Scientist: The target is a DUF6876 domain-containing protein from Chryseobacterium: MNSNNRTSANDLYNVYLVPEELHGYKDGYEFTEGVYDITTYENCLWLFDLILDQKTDADPETQIWCLKRMKQDFFMLTCKNKEGRKCAEIKNVEACFYFDDLTIIKKGKLFCLPIEENIY

The starting design is a 68-residue minibinder: SKETKRRLDELREESQRIQKKLAELKKERGGKEELTEEELEWKQRFFEVQDELYPVLGKYRRELRAAQ

The predicted pose of the binder on its target:
């Protein structure tokens, strides 16, 4: 069985307690330090490209994106608002990715981790 | 410390090499969904590298905070 560190990326971040300089991505999008670290050490910019391809940018609501391992290298990526309304679902995402799940919060053009939501 | 950052960089470089190899193997596999035995071996190595990497990253971040 996976360790707690291997099962959820959401548990990594008791060290992200103060806001840091944001990291730029394409088209004016930005990453918090926690998101930037994940992109760096998982080499997973493809995930954020996939999110942007869903063309949900006109939605003014905070979006909650979840990547969850279904089987081995196959994942499901979903988007919901804070009330639980699903706005995207992508099945059979094949990736080399360490964690069994990852939650990313998109607020406009900012991507952050749940632990970081209220510090930027 | 320099030692922690050096180890973190080594692990990152190793995981990147493994991901590149897996991308090559995926391309050779084509559209089939079942991983080959070679892919499974390299994937195990990826998990082993990342198992060490994230504790080292956490140590590095704690060291930076303590130096503030």
């Amino acid at each position: 069985m996976n360790s707690n560190n291997r099962t959820s990326a959401n548990d990594l971040y008791n060290v992200y307690l103060v806001p840091e300089e944001l990291h730029g991505y394409k088209d004016g999008y930005e990453f918090t330090e926690g998101v930037y670290d994940i992109t760096t050490y998982e080499n997973c910019l493809w995930l954020f490209d996939l999110i942007l391809d869903q063309k949900t940018d006109a939605d003014p609501e905070t979006q909650i994106w979840c990547l969850k391992r279904m089987k081995q290298d196959f994942f499901m990526l979903t988007c919901k608002n804070k009330e639980g309304r699903k706005c995207a679902e992508i099945k059979n995402v094949e990736a080399c990715f360490y964690f069994d799940d990852l939650t990313i919060i998109k607020k406009g053009k900012l991507f952050c981790l749940p632990i970081e939501e209220n510090i930027y | 410390s320099k030692e922690t950052k050096r180890r973190l960089d080594e692990l990152r470089e190793e995981s990147q090499r493994i991901q590149k190899k897996l991308a090559e193997l995926k391309k050779e596999r084509g559209g089939k969904e079942e991983l080959t035995e070679e892919e499974l071996e390299w994937k195990q190595r990826f998990f082993e590298v990342q198992d060490e990497l994230y504790p080292v990253l956490g140590k590095y971040r704690r060291e930076l905070r303590a130096a503030q």

Where does it sit?

Colleague: Its two helices lie across target Tyr41, Glu42 and the loop from Cys96 to Phe99, with charged target residues such as Asp37, Asp73 and Glu94 around the edges. All structures and binding outcomes here are computed, with no experiment behind them. Each mutant is compared with the template, the best design so far.

Scientist: Binder Arg12 rests against target Thr40 and Tyr41, and binder Phe47 against target Tyr98. If the template acquires R12H and F47N, which way would binding move?

Colleague: Upward, the prediction says, so this becomes the template. His12 keeps the Tyr41 contact and hydrogen-bonds to the Thr40 backbone, while Asn47 still meets Tyr98. The new bond may help, but neither substitution is tested alone.

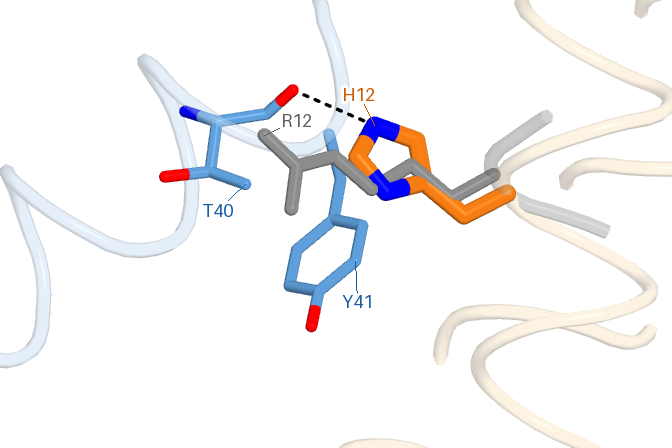
R12H beside target Thr40 and Tyr41, with the old side chain gray, the new one orange and target residues blue. In every panel, a dashed line is a polar contact in that particular model; the text follows the consensus of the predictions, so the two can differ.

Scientist: Lys32, in the binder's loop, has no lasting target contact. Is K32G predicted to be the better binder?

Colleague: Yes, and it is carried forward. Gly32 only grazes target Phe74, while binder Lys43 settles against target Asp73. Glycine may let the loop turn more easily, though the contacts explain little.

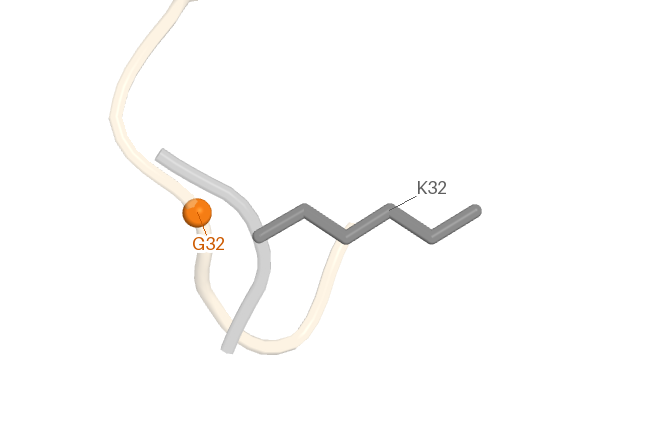
K32G, with no target residue near enough to be drawn.

Scientist: Binder Arg61 touches target Val15 and forms salt bridges with target Glu33 and Asp37. Is R61K likely to gain or lose affinity?

Colleague: Likely neither, so the template stays. Lysine keeps both bridges, suggesting that positive charge matters more than the group carrying it.

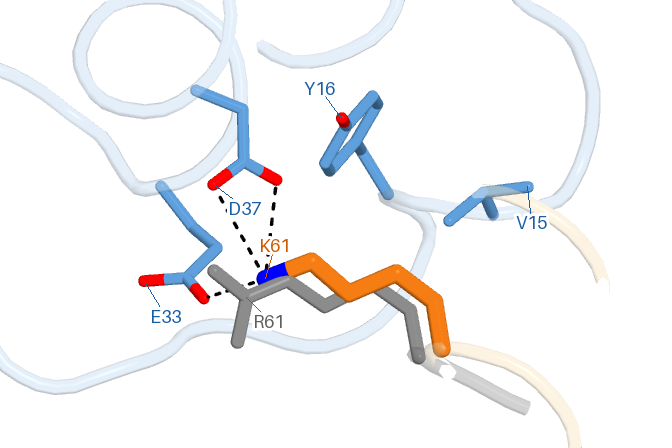
R61K with target Val15, Tyr16, Glu33 and Asp37.

Scientist: Binder Asn47 and Asp51 both touch target Tyr98; Asp51 also hydrogen-bonds to it and pairs with target Arg6. Does N47S with D51E raise, lower or preserve binding?

Colleague: It lowers predicted binding and is dropped. Both new residues touch Tyr98, but Glu51 makes neither polar link. Its extra methylene may misplace the carboxylate, though Ser47 could contribute.

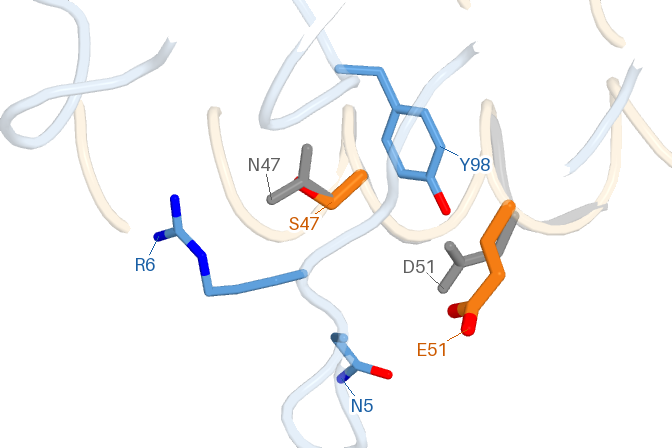
D51E and N47S with target Asn5, Arg6 and Tyr98.

Scientist: Binder Lys26 lies against target Glu94. Where would K26R take binding?

Colleague: Probably nowhere, and the template is unchanged. Arginine adds a salt bridge and a hydrogen bond to Glu94's backbone, but such links may be worth little at an edge where water competes.

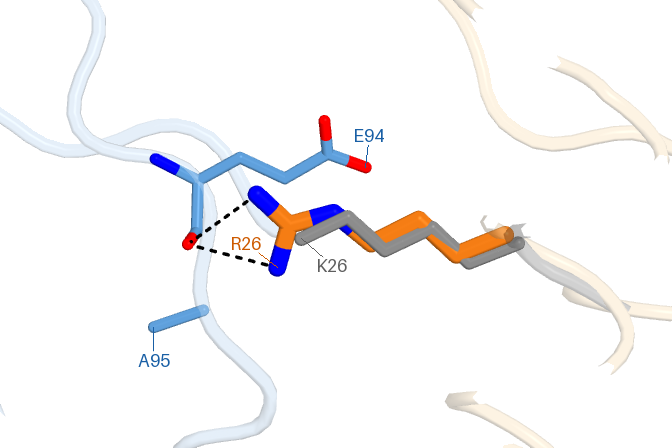
K26R with target Glu94 and Ala95.

Scientist: On the binder, Glu33 brushes target Lys71, Gln72 and Phe74, Glu34 pairs with target Lys71, and Asn47 meets target Tyr98. Is a mutant with E33Y, E34D and N47V predicted to bind better?

Colleague: No, it is predicted worse and set aside. Tyr33 packs against Phe74, but Asp34 loses Lys71 and Val47 hardly reaches Tyr98. Binder Arg29 also loses its bridge to target Glu94. Aspartate may be too short, but the blame cannot be separated.

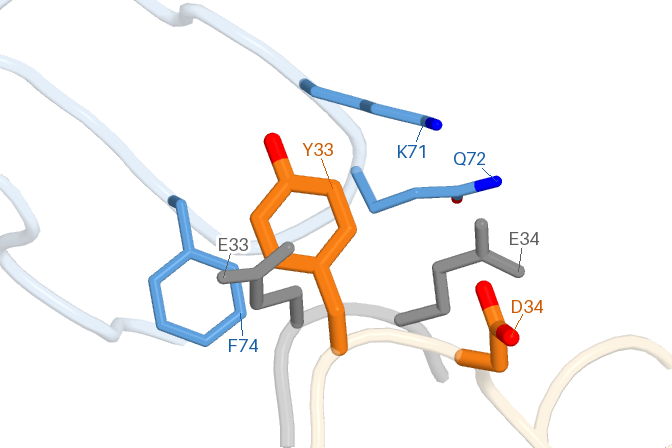
E33Y and E34D with target Lys71, Gln72 and Phe74.

Scientist: Binder Leu35 touches target Gln72 and Asp73, hydrogen-bonding to Gln72 through its backbone. Binder Leu57 sits against target Asp37 and Tyr41. Would L35P with L57P gain or lose affinity?

Colleague: It is predicted to lose a great deal and is discarded. The model cannot place this binder reliably, so there are no contacts to read. Proline lacks the backbone NH a helix needs, making helical position 57 more suspect than loop position 35.

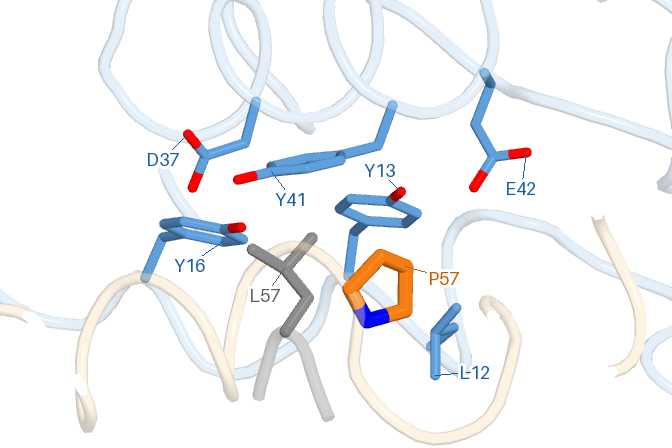
L57P near target Tyr13, Asp37, Tyr41 and Glu42.

Scientist: Binder Arg29 pairs with target Glu94, and Leu57 again lies on target Asp37 and Tyr41. What do R29K and L57H do to binding?

Colleague: They lower it sharply in the prediction, so the template stands. Lys29 loses Glu94. His57 keeps leucine's partners, adds target Tyr13 and hydrogen-bonds to Asp37. The lost bridge or a partly buried polar ring could outweigh those additions.

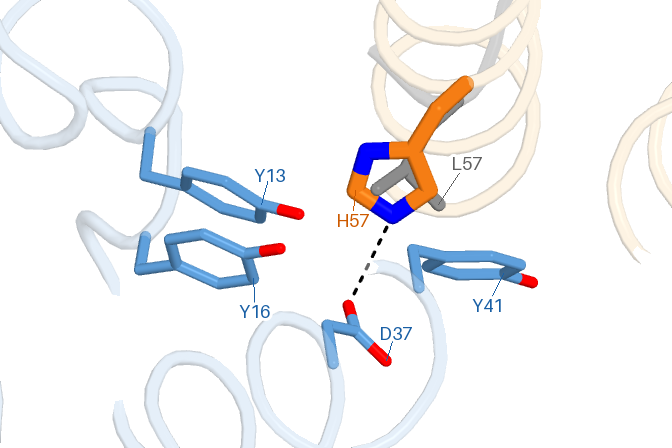
L57H with target Tyr13, Tyr16, Asp37 and Tyr41.

Scientist: Binder Asn47 contacts target Tyr98, and binder Gly58 just grazes target Val15. With N47Y and G58D, which way would binding go?

Colleague: Far downward, most likely, and neither is kept. Tyr47 adds hydrogen bonds to target Arg69 and Asp73, but Asp58 finds no stable partner, and binder Tyr54 loses target Tyr41. A charge beside hydrophobic Val15 may be costly, or the bulky tyrosine may shift the helix.

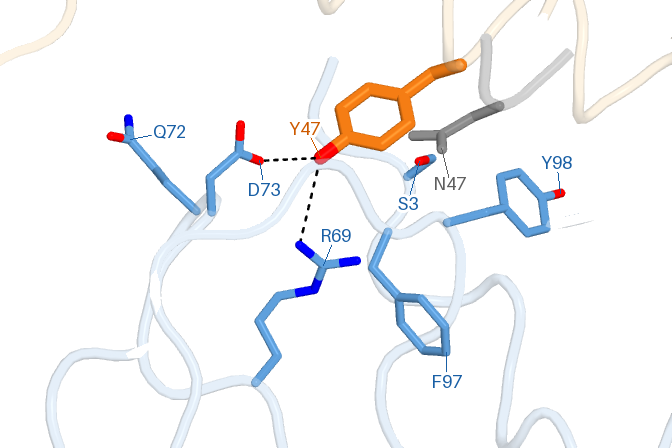
N47Y with target Arg69, Asp73, Phe97 and Tyr98.

Scientist: Binder Ser1 has no lasting contact, Lys26 touches target Glu94, and Gly58 skims target Val15. Is the S1P, K26R and G58M mutant predicted to be the better binder?

Colleague: Yes, and all three enter the template. Met58 packs against target Leu12 and Val15, Arg26 makes its salt bridge and backbone bond to Glu94, and Pro1 stays clear. Since K26R alone was neutral, methionine covering a hydrophobic patch is the likeliest explanation, though it is not isolated.

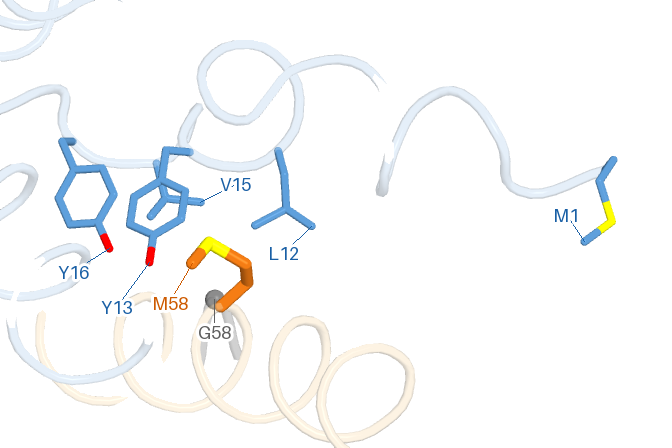
G58M with target Leu12, Tyr13, Val15 and Tyr16.

Scientist: Binder Gln50 hydrogen-bonds to target Glu42 and the backbone of target Tyr41, and lies against target Tyr98. Is Q50V likely to gain or lose affinity?

Colleague: Likely to lose heavily, so Gln50 stays. Valine keeps only the Tyr98 contact. It cannot form either hydrogen bond, which probably leaves polar target groups unsatisfied in the middle of the interface.

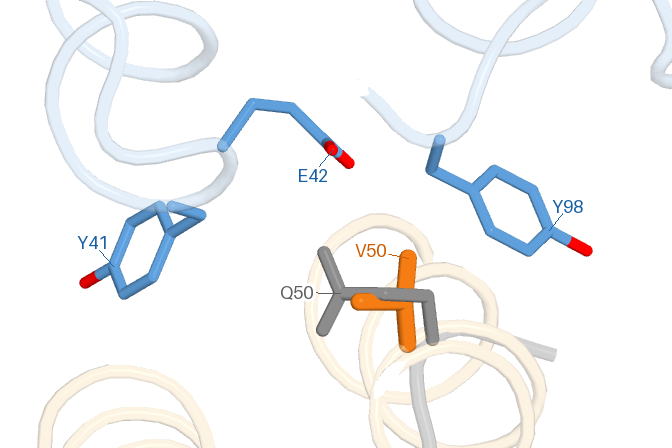
Q50V with target Tyr41, Glu42 and Tyr98.

Scientist: Binder Arg26 pairs with target Glu94, and binder Asn47 now touches target Arg6 and Tyr98. Does R26E with N47G raise, lower or preserve binding?

Colleague: It lowers modelled binding and is rejected. Glu26 puts a negative charge beside Glu94, and Gly47 scarcely touches Tyr98. Repulsion, lost packing and a more flexible helix are all plausible costs.

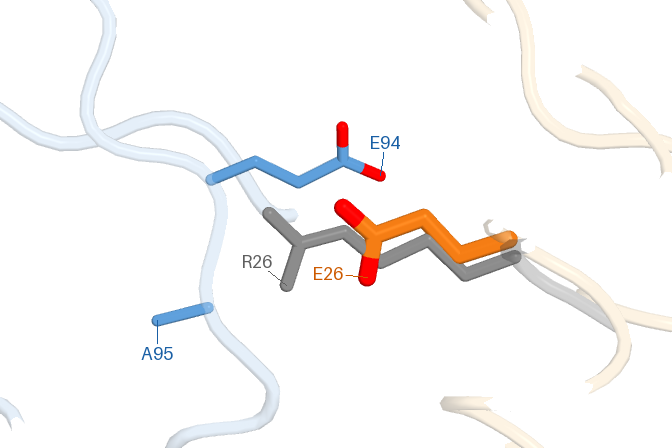
R26E with target Glu94 and Ala95.

Scientist: Binder Leu35 still touches target Asp73 and has its backbone bond to target Gln72. Where would L35P alone move binding?

Colleague: It probably stays flat, and the template holds. Pro35 keeps only some packing on Gln72, so the hydrogen bond seems dispensable. That points to L57P as the cause of the earlier two-proline result, although the template has changed since.

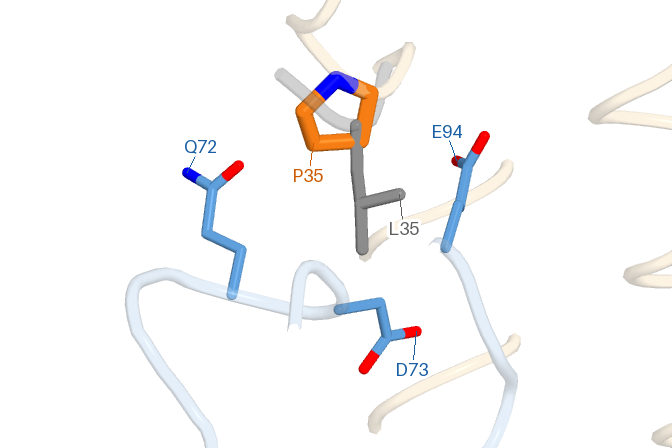
L35P with target Gln72, Asp73 and Glu94.

Scientist: On the binder, Gly32 grazes target Phe74, Asn47 meets target Arg6 and Tyr98, and Arg61 bridges target Glu33 and Asp37. Are G32K, N47F and R61K together predicted to bind better?

Colleague: No, they are predicted comparable and not adopted. Lys32 makes no lasting contact, Phe47 keeps both partners, and Lys61 keeps both bridges. Restoring two starting residues costs nothing evident here, so neither Gly32 nor Asn47 looks essential.

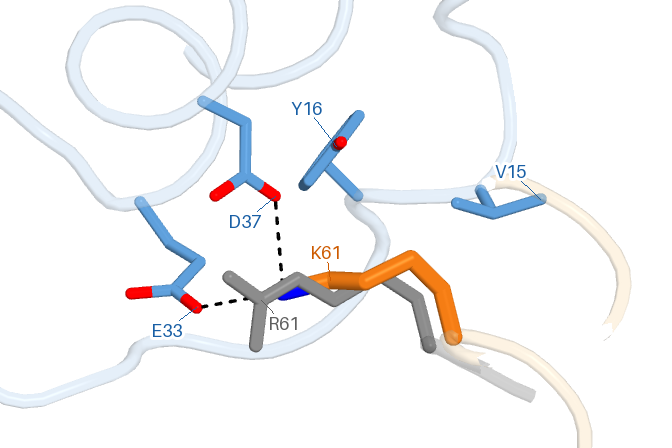
R61K with target Val15, Tyr16, Glu33 and Asp37.

Scientist: Binder Gly32 skims target Phe74, Leu35 meets target Gln72 and Asp73, and Arg65 hydrogen-bonds to the backbone of target Val15. Would G32K, L35N and R65E gain or lose affinity?

Colleague: Predicted affinity holds, and so does the template. Lys32 sits free, Asn35 only brushes its partners, and Glu65 grazes target Val15, Tyr16 and Leu17 without the hydrogen bond. These peripheral contacts apparently contribute little.

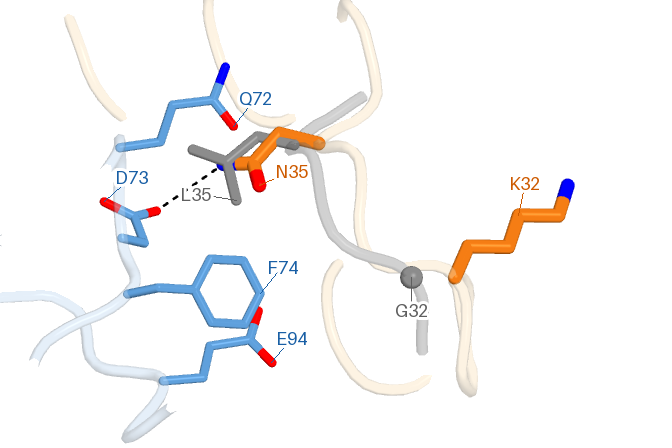
L35N and G32K with target Gln72, Asp73, Phe74 and Glu94.

Scientist: Binder Leu22 makes slight contact with target Cys96. What does L22I do to binding?

Colleague: It preserves it in the prediction, so Leu22 stays. Ile22 packs more fully on Cys96, and binder Gln19 gains hydrogen bonds to the backbones of target Glu42 and Cys96. Binder Arg26 loses its backbone bond to target Glu94, perhaps offsetting the gains.

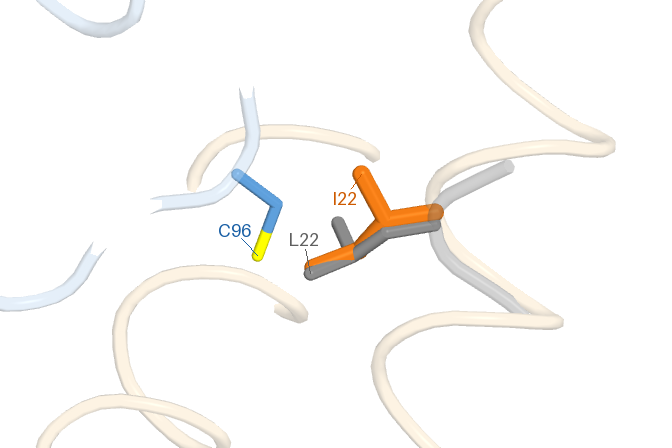
L22I with target Cys96.

Scientist: Binder Ser15 brushes target Tyr41, and binder Glu34 pairs with target Lys71. If the template acquires S15T and E34T, which way would binding move?

Colleague: Downward, most likely, so neither is kept. Thr15 only grazes target Tyr41 and Asn43, and Thr34 cannot form the salt bridge. That loss echoes the E34D mutant, but the bridge also vanishes in the comparable mutant containing N47F, so it may not be the whole reason.

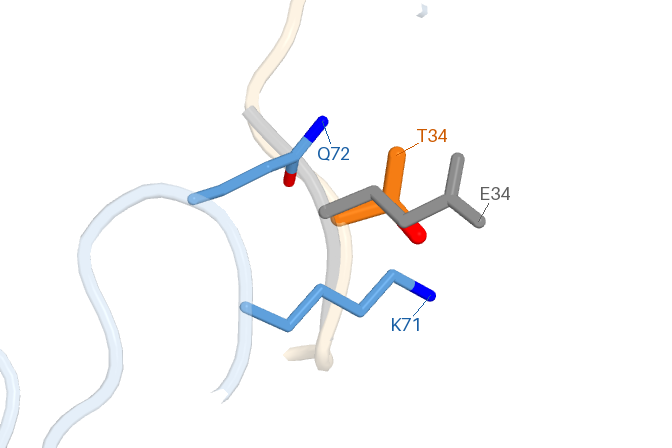
E34T with target Lys71 and Gln72.

Scientist: Binder Phe46 lies on target Cys96, Phe97 and Tyr98. Binder Tyr54 nestles among target Leu12, Tyr13, Tyr41, Tyr98 and Phe99, and hydrogen-bonds to target Glu42. Is F46M with Y54R predicted to be the better binder?

Colleague: No, it is predicted worse and dropped. Met46 loses its hold on the target. Arg54 forms a salt bridge with Glu42 but loses Tyr13 and Tyr41. One charge pair probably cannot replace the packing of two rings.

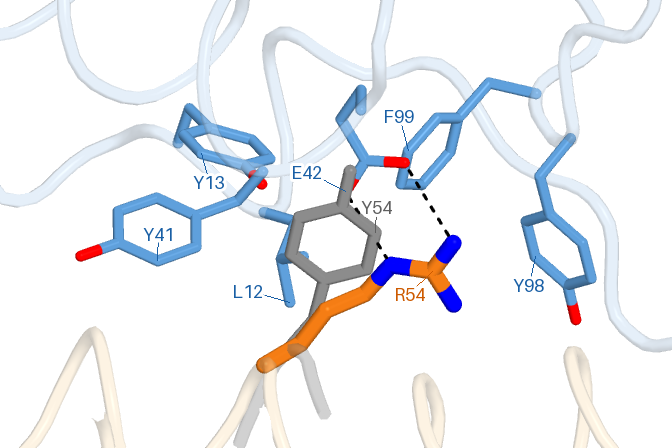
Y54R with target Leu12, Tyr13, Tyr41, Glu42, Tyr98 and Phe99.

Scientist: Which design comes out best overall?

Colleague: The one carrying S1P, R12H, K26R, K32G, F47N and G58M. It is predicted to bind far better than the start, with a confidently modelled interface: PKETKRRLDELHEESQRIQKKLAELRKERGGGEELTEEELEWKQRFNEVQDELYPVLMKYRRELRAAQ

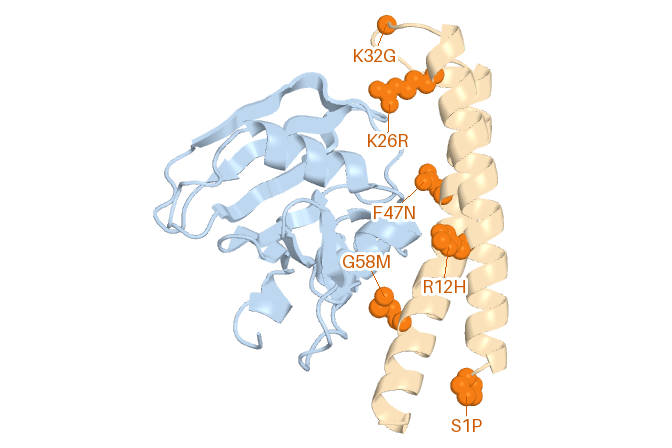
The final complex, with the target pale blue, the binder pale orange and side chains that differ from the start as orange spheres.

Scientist: What does this target want from a binder?

Colleague: The predictions favor an intact second helix with Gln50 hydrogen-bonding to target Tyr41 and Glu42, the clearest single requirement. Around it, mostly on evidence from combined substitutions, they favor aromatics at binder positions 46 and 54 against the target's Cys96 to Phe99 loop, Asp51 reaching target Arg6 and Tyr98, Leu57 on target Tyr41, and a hydrophobic side chain like Met58 over target Leu12 and Val15. His12 on the first helix suits target Thr40 and Tyr41.

At the edges they favor complementary charge: positive binder residues at 26 and 29 for target Glu94, lysine or arginine at 61 for target Glu33 and Asp37, and Glu34 for target Lys71. Binder positions 22, 35 and 65 look more forgiving. They disfavor proline or histidine at 57, acids at 26 or 58, and giving up central hydrogen bonds or aromatic packing.